How do you grip a small hydrophobic patch that is ringed with charges? On this Bola-like protein from Saccharomycetales, the largely helical site sets leucine, isoleucine and alanine among lysines, an arginine, a serine and a loop aspartate. A binder has to cover the nonpolar surface while leaving the polar groups either paired or in water.

The target sequence: MWKIAIRRYTTLGLDPAEKHIYDKLQKALDPKSLFVKDVSGGCGSMYAINIESKAFNGINVVKQHRLVNSILKDEISKWHGLQLVTKPVKD

The starting binder, a 120-residue nanobody: QVQLQESGGGLVQAGGSLRLSCAASGSISFILETDWDRQAPGKQRELVATITLAGRIKYADSVKGRFTISRDNAKNTVYLQMNSLKPEDTAVYYCNAHIILDDDDMRNYWGQGTQVTVSS

This is the structural model for those sequences.
Amino acid sequence: MWKIAIRRYTTLGLDPAEKHIYDKLQKALDPKSLFVKDVSGGCGSMYAINIESKAFNGINVVKQHRLVNSILKDEISKWHGLQLVTKPVKD
Amino acid sequence: QVQLQESGGGLVQAGGSLRLSCAASGSISFILETDWDRQAPGKQRELVATITLAGRIKYADSVKGRFTISRDNAKNTVYLQMNSLKPEDTAVYYCNAHIILDDDDMRNYWGQGTQVTVSS
């Protein structure tokens, strides 16, 4: 079971919808670390995103979240929820 | 509405220096990426340098070590310092920026270009 689930993901272990979100954030924000997971049991309606980027340095958490929400505007409009953690990069 | 305005072009002798500026004005929330491109007569437009919001910088091989891209976020201005200029650097230089507007739309903008001419 575990091996079969891994084979359905891309090289990073993401399903196609997760990979779309991952690639979009990778391109826009050049993150130091990035985690994307569908937490709705595969329905594509709720995501957890953890992202660490220098793009967040010097701005407050409200602006950090707005930046992510703006980049993913079309995707988030289709979701029921988003668990978002943003982190500036220290030095 | 957003406007990009290039400045700092001109005529310079080979080995000389110029500093280009790209100033962005308007209803801007974030500038995700700013690129300097150039187009010489009879050639395709080429990417010269890029700087992203996260601070990642890339240069074309032909300008590495001679050109430096930098940014002043308070002024929404990106600079291209061009040292050790060669006649081959003669081109119209354009800035291009990927911008998130105050209404959360993401759009790409181009400046009108500034001429750089390097004489031998």

Numbering is sequential along each chain and follows no antibody scheme. All structures and outcomes here come from computer prediction, not lab measurement.

At the start, Ser29 in CDR1 hydrogen-bonds to target Arg66, and Phe30 lies against target Lys63 and Leu67. In CDR2, Leu53 meets target Ala55 and Leu67, while Thr52, Ala54 and Arg56 gather around target Asp30. CDR3 brings Ile100, Asp102 and Asp104 to the stretch bearing target Arg66 and Ser70. Each design is built on the running best and compared with it.

S29A+D105N outperforms the start in silico and becomes the running best. Ala29 gives up the hydrogen bond to target Arg66, but Phe30 now rests against that arginine. Asn105 hydrogen-bonds to target Lys73, which the aspartate only grazed. Either the added packing or the new polar contact could supply the gain.

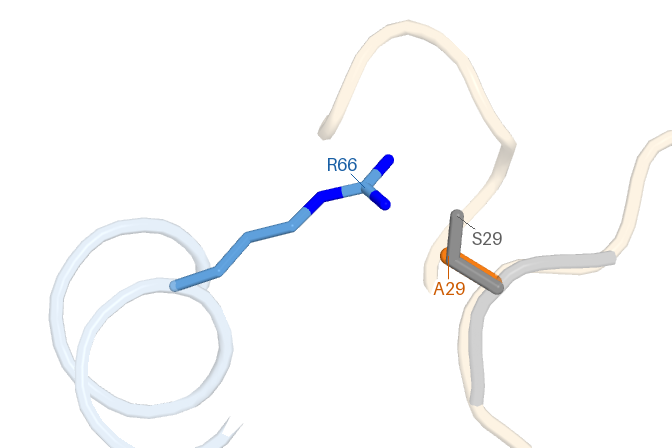
S29A beside target Arg66, with the old side chain gray, the new one orange and target residues blue. Throughout, dashed lines are the polar contacts of just the one model drawn; some don't hold up in repeat predictions, and the text doesn't count them.

A29S+L32Y+D104E comes out far behind in the prediction. Ser29 regains its hydrogen bond to target Arg66, and Phe30 loses its packing there. Tyr32 reaches target Ala28 as well as Ile71. The longer Glu104 hydrogen-bonds to target Asn69 and no longer forms the salt bridge with target Arg66, which passes to Asp102. The new contacts apparently do not make up for the disturbed arrangement.

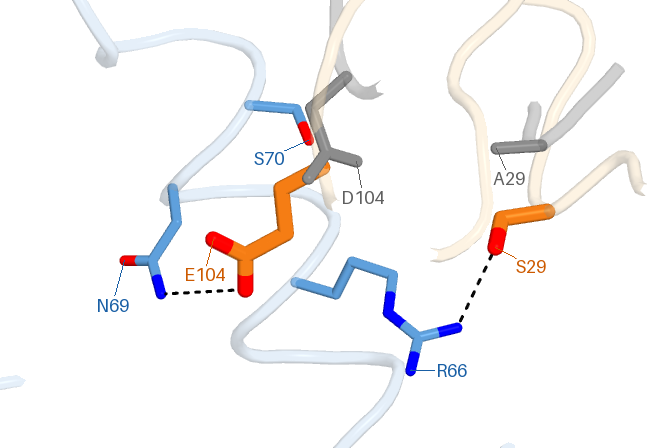
D104E and A29S with target Arg66, Asn69 and Ser70.

F30L+N105K is predicted to weaken binding sharply. No reliable placement of the binder emerges, so only the old contacts offer clues. Leucine lacks the flat ring that spanned target Lys63, Arg66 and Leu67, and Lys105 would put a positive charge beside target Lys73.

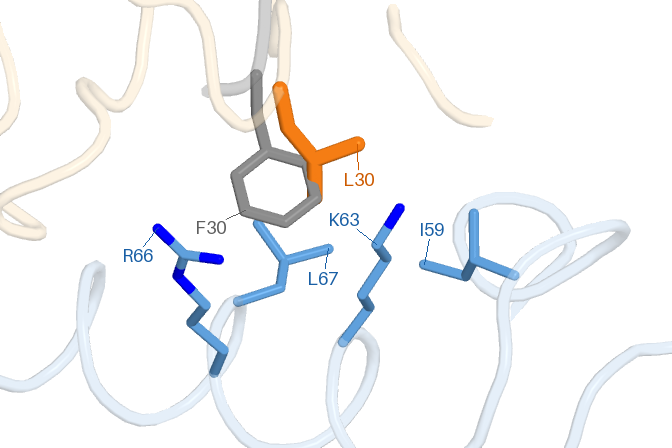
F30L with target Ile59, Lys63, Arg66 and Leu67.

L32T+L53Y+L101R+D104E is far inferior by the score, and its binding geometry is uncertain. The edits replace the leucines that met target Ile71, Ala55 and Leu67, lengthen the acid paired with target Arg66, and add a positive charge near that arginine. Any of these could contribute.

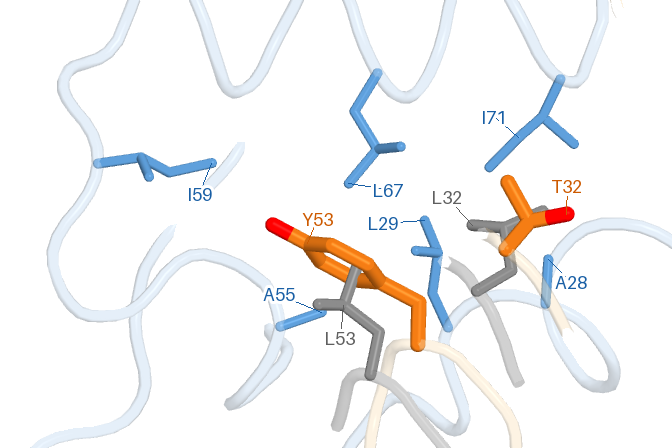
L53Y and L32T with target residues including Ala55, Leu67 and Ile71.

F30W+L32G underperforms badly in silico, leaving no trustworthy complex to inspect. Glycine removes the side chain that touched target Ile71 and makes the backbone more flexible, while tryptophan needs more room than Phe30 did. Lost packing and crowding are both plausible.

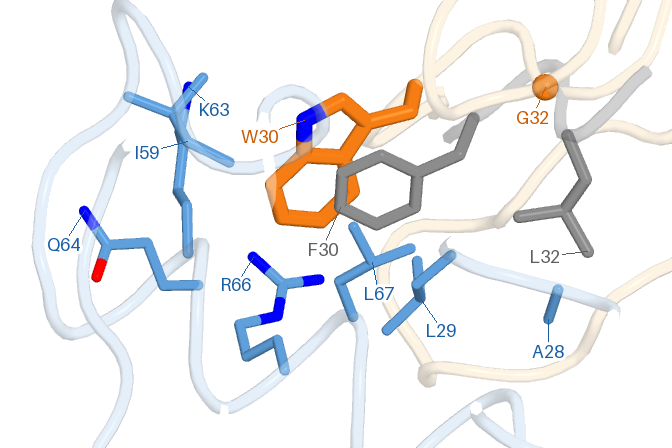
F30W and L32G with target residues including Lys63, Arg66 and Leu67.

L53N+D104S is predicted to diminish binding. Asn53 still meets target Ala55 but loses target Leu67, a poor partner for a polar amide. Ser104 gives up both the salt bridge to target Arg66 and the hydrogen bond to target Ser70. Nonpolar and polar contacts go together, so their costs cannot be separated.

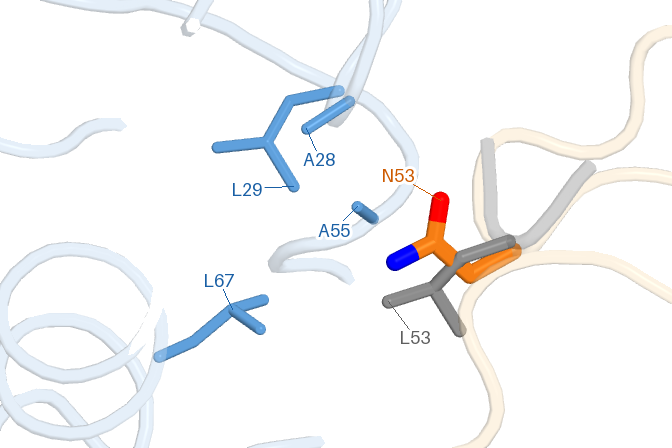
L53N with target Ala28, Leu29, Ala55 and Leu67.

With A54E+N105D+M106L, the design falls far behind in the prediction and has no dependable pose. Ala54 sat against target Asp30, so a glutamate there probably brings like charges together. The design also removes the Asn105 amide that bonded to target Lys73, whereas Met106 had only brushed target Ile71.

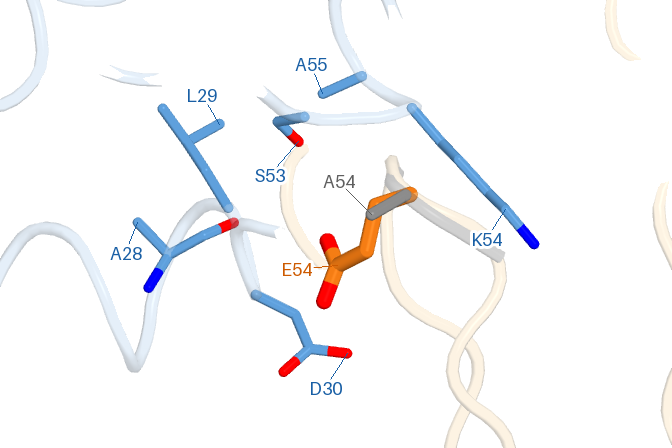
A54E with target residues including Leu29, Asp30 and Lys54.

F30W+A54T+N105A is inferior by the score. Trp30 keeps target Arg66 and Leu67 but loses target Lys63, and Ala105 loses the hydrogen bond to target Lys73. Thr54 adds contact with target Leu29 and Ala55, which seems insufficient to compensate. A larger ring does not automatically reach more of the site.

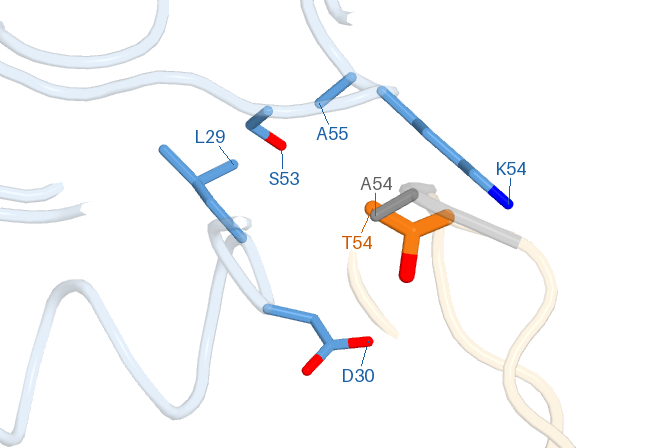
A54T with target Leu29, Asp30, Ser53, Lys54 and Ala55.

F30T+T52I+D102E+D104E is predicted to diminish binding greatly. Thr30 retains only a glancing contact with target Leu67. Glu102 loses the backbone hydrogen bond to target Arg66, and Glu104 barely reaches target Arg66 and Ser70 despite keeping its charge. Ile52 sits closer against target Asp30, but the hold on the helix around target Arg66 is much reduced, which likely accounts for the drop.

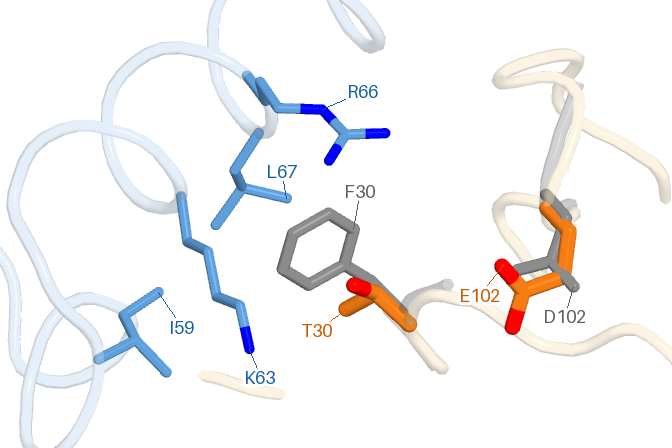
F30T and D102E with target Ile59, Lys63, Arg66 and Leu67.

L32I+R56Y underperforms in silico. Isoleucine branches closer to the backbone than leucine, and its contact shifts from target Ile71 to target Ala28. Tyr56 still lies against target Asp30 but cannot form a salt bridge. Either change may outweigh the packing that Asp104 gains on target Arg66.

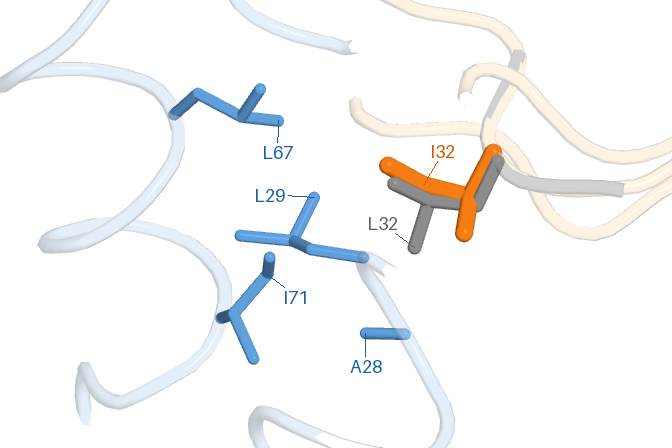
L32I with target Ala28, Leu29, Leu67 and Ile71.

L53Y+D102E comes out behind by a wide margin in the prediction. Yet Tyr53 keeps target Ala55 and Leu67, Glu102 adds a salt bridge to its backbone bond with target Arg66, and Ala54 picks up target Leu29. The contacts do not explain this result.

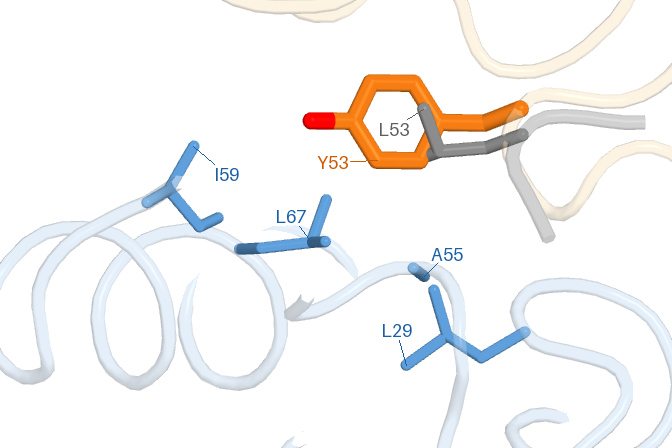
L53Y with target Leu29, Ala55, Ile59 and Leu67.

F30L+A54L+R56L+L101F is greatly inferior by the score, and the binder cannot be placed with confidence. The Phe30 ring is gone again, and target Asp30 would face leucines in place of a small alanine and a complementary charge. Covering a carboxylate with hydrocarbon is generally costly, though no edit is isolated here.

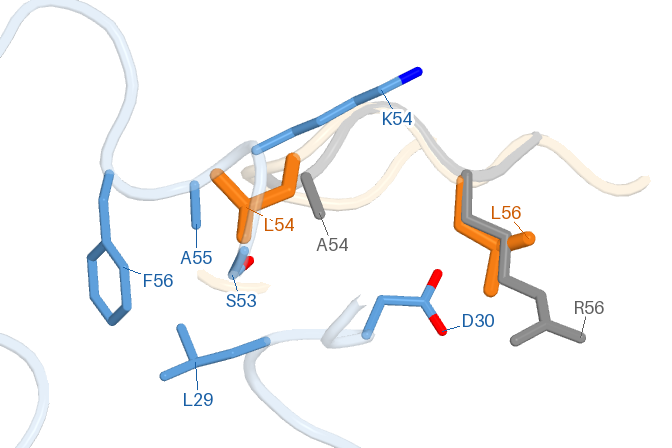
A54L and R56L, laid onto the earlier design's pose, with target residues including Leu29, Asp30 and Ala55.

L53I+G55D+R56K+H98D is predicted to strengthen binding, and all four edits join the running best. Ile53 preserves the packing on target Ala55 and Leu67, and Ala54 gains target Leu29. Lys56 stays against target Asp30 without the salt bridge, so that bridge appears dispensable. Asp55 and Asp98 make no lasting target contact. They might shape the loops or complement the site's positive charge from a distance.

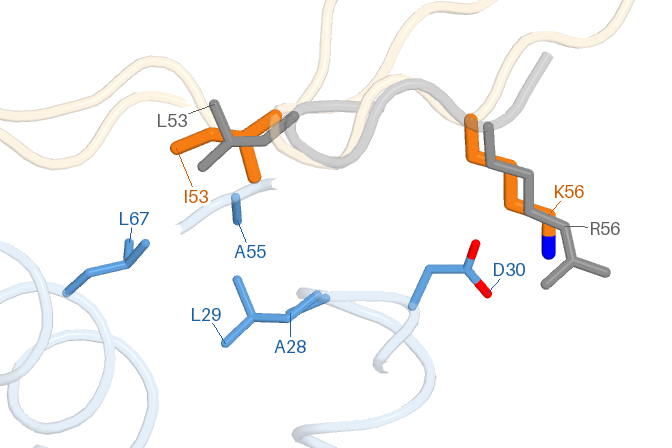
L53I and R56K with target Ala28, Leu29, Asp30, Ala55 and Leu67.

F30H+D102L+D103Y+D104S underperforms heavily in silico, with no credible docking. Histidine is smaller and more polar than the phenylalanine that covered target Leu67. CDR3 also loses a run of acids near target Arg66 and Lys73, including the salt-bridging Asp104, so both packing and charge complementarity probably suffer.

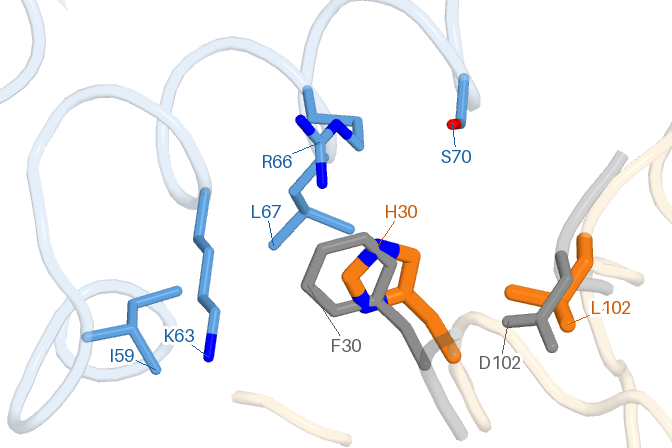
F30H and D102L with target Ile59, Lys63, Arg66, Leu67 and Ser70.

For F30Y+A54D+D102N+D104G, the prediction is much weaker binding and an unresolved pose. Tyr30 would bring a hydroxyl to a largely nonpolar contact, Asp54 would put a charge by target Leu29 and Asp30, and Gly104 has no side chain to offer target Arg66. Each is a possible cause.

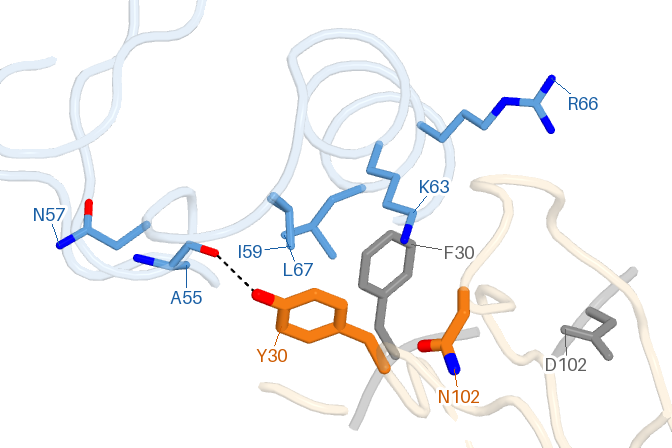
F30Y and D102N with target residues including Lys63, Arg66 and Leu67.

E33K+K58I+L101G comes out ahead in the prediction and is carried forward. Binder positions 33 and 58 have no stable target contact before or after, and position 101 only skims target Arg66 either way. What appears is a backbone hydrogen bond between Asp103 and target Lys73. Glycine may let CDR3 settle more comfortably along the helix, but indirect effects of the other edits cannot be excluded.

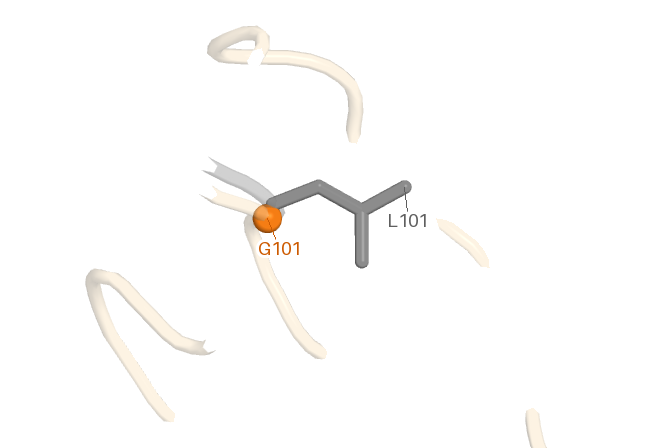
L101G, with no target residue close enough to be drawn.

I58E+D102L is about level by the score, so the running best stays. Glu58 still does not engage the target, and Leu102 keeps the backbone hydrogen bond to target Arg66. A main-chain interaction can survive a very different side chain, and the result suggests that the charge at binder position 102 is not essential.

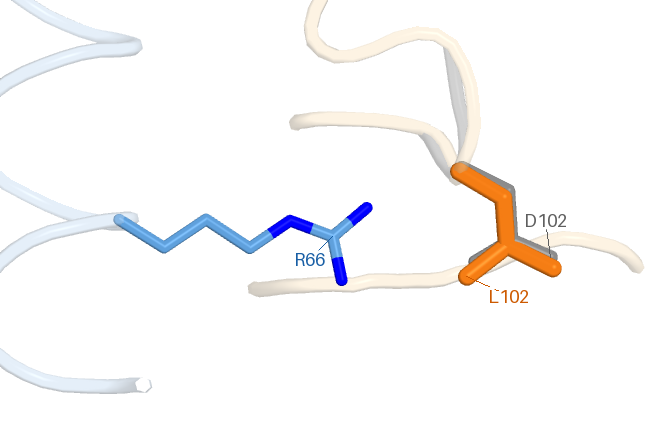
D102L beside target Arg66.

F30G+D55L is predicted to weaken binding severely. Gly30 loses all the ring's packing on target Lys63, Arg66 and Leu67, and Asp104 loses its hydrogen bond to target Ser70. Binder position 55 has no lasting contact in either form. The missing ring is therefore the likelier cause, and its effect may extend to how CDR3 sits.

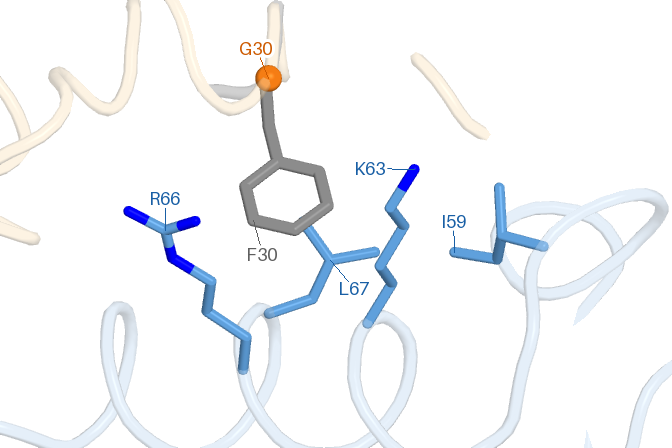
F30G with target Ile59, Lys63, Arg66 and Leu67.

L32N+I100G+G101S+D104S lands far behind in the prediction. Asn32 shifts from target Ile71 to target Leu67, and Gly100 leaves target Ser70, which Met106 now touches. Ser101 and Ser104 make backbone hydrogen bonds to target Arg66, but the salt bridge disappears. So do the backbone bonds of Asp102 and Asp103 and the contact between Lys56 and target Asp30, suggesting a broadly rearranged and poorer fit.

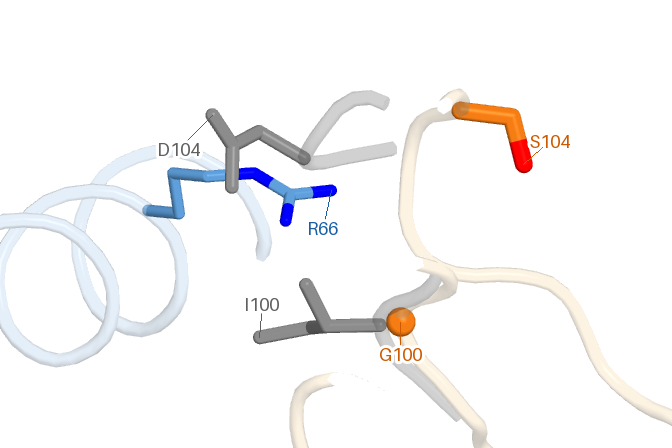
D104S and I100G beside target Arg66, with the old binder laid onto the new pose.

The overall best design is S29A+E33K+L53I+G55D+R56K+K58I+H98D+L101G+D105N. It far outperforms the start in silico, and its interface is predicted with confidence.

Its sequence: QVQLQESGGGLVQAGGSLRLSCAASGSIAFILKTDWDRQAPGKQRELVATITIADKIIYADSVKGRFTISRDNAKNTVYLQMNSLKPEDTAVYYCNADIIGDDDNMRNYWGQGTQVTVSS

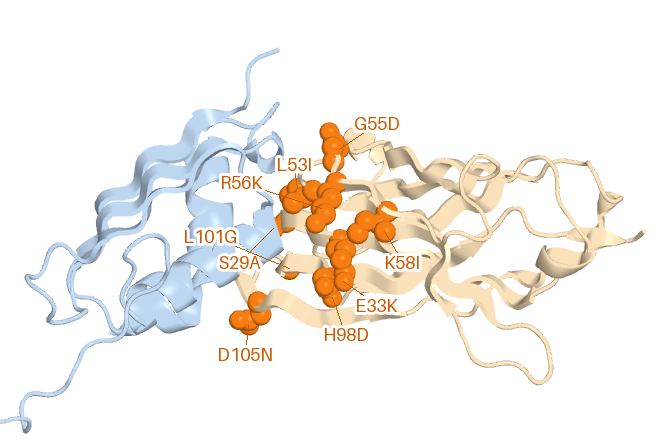
The whole final complex, with the target pale blue, the binder pale orange and side chains that differ from the start as orange spheres.

The predictions favor a closely fitted hydrophobic center. Binder Phe30 spans target Lys63, Arg66 and Leu67, and binder Leu32 meets target Ile71. Every design replacing either falls behind, although always alongside other edits. Binder position 53 does best with leucine or isoleucine against target Ala55 and Leu67. Near target Leu29 and Asp30, the favored combination is a small Ala54 and a positive residue at position 56.

In CDR3, the predictions favor Ile100 against target Ser70, aspartate specifically at 104 for target Arg66 and Ser70, and Asn105 for target Lys73. Binder positions 102 and 103 contribute through backbone hydrogen bonds, so loop shape may matter more there than side-chain identity, and glycine is accommodated at 101. With the same caution about combined edits, the changes to avoid are replacing Phe30 or Leu32, putting tyrosine or asparagine at 53, adding an acid or bulk at 54, and lengthening or neutralizing Asp104.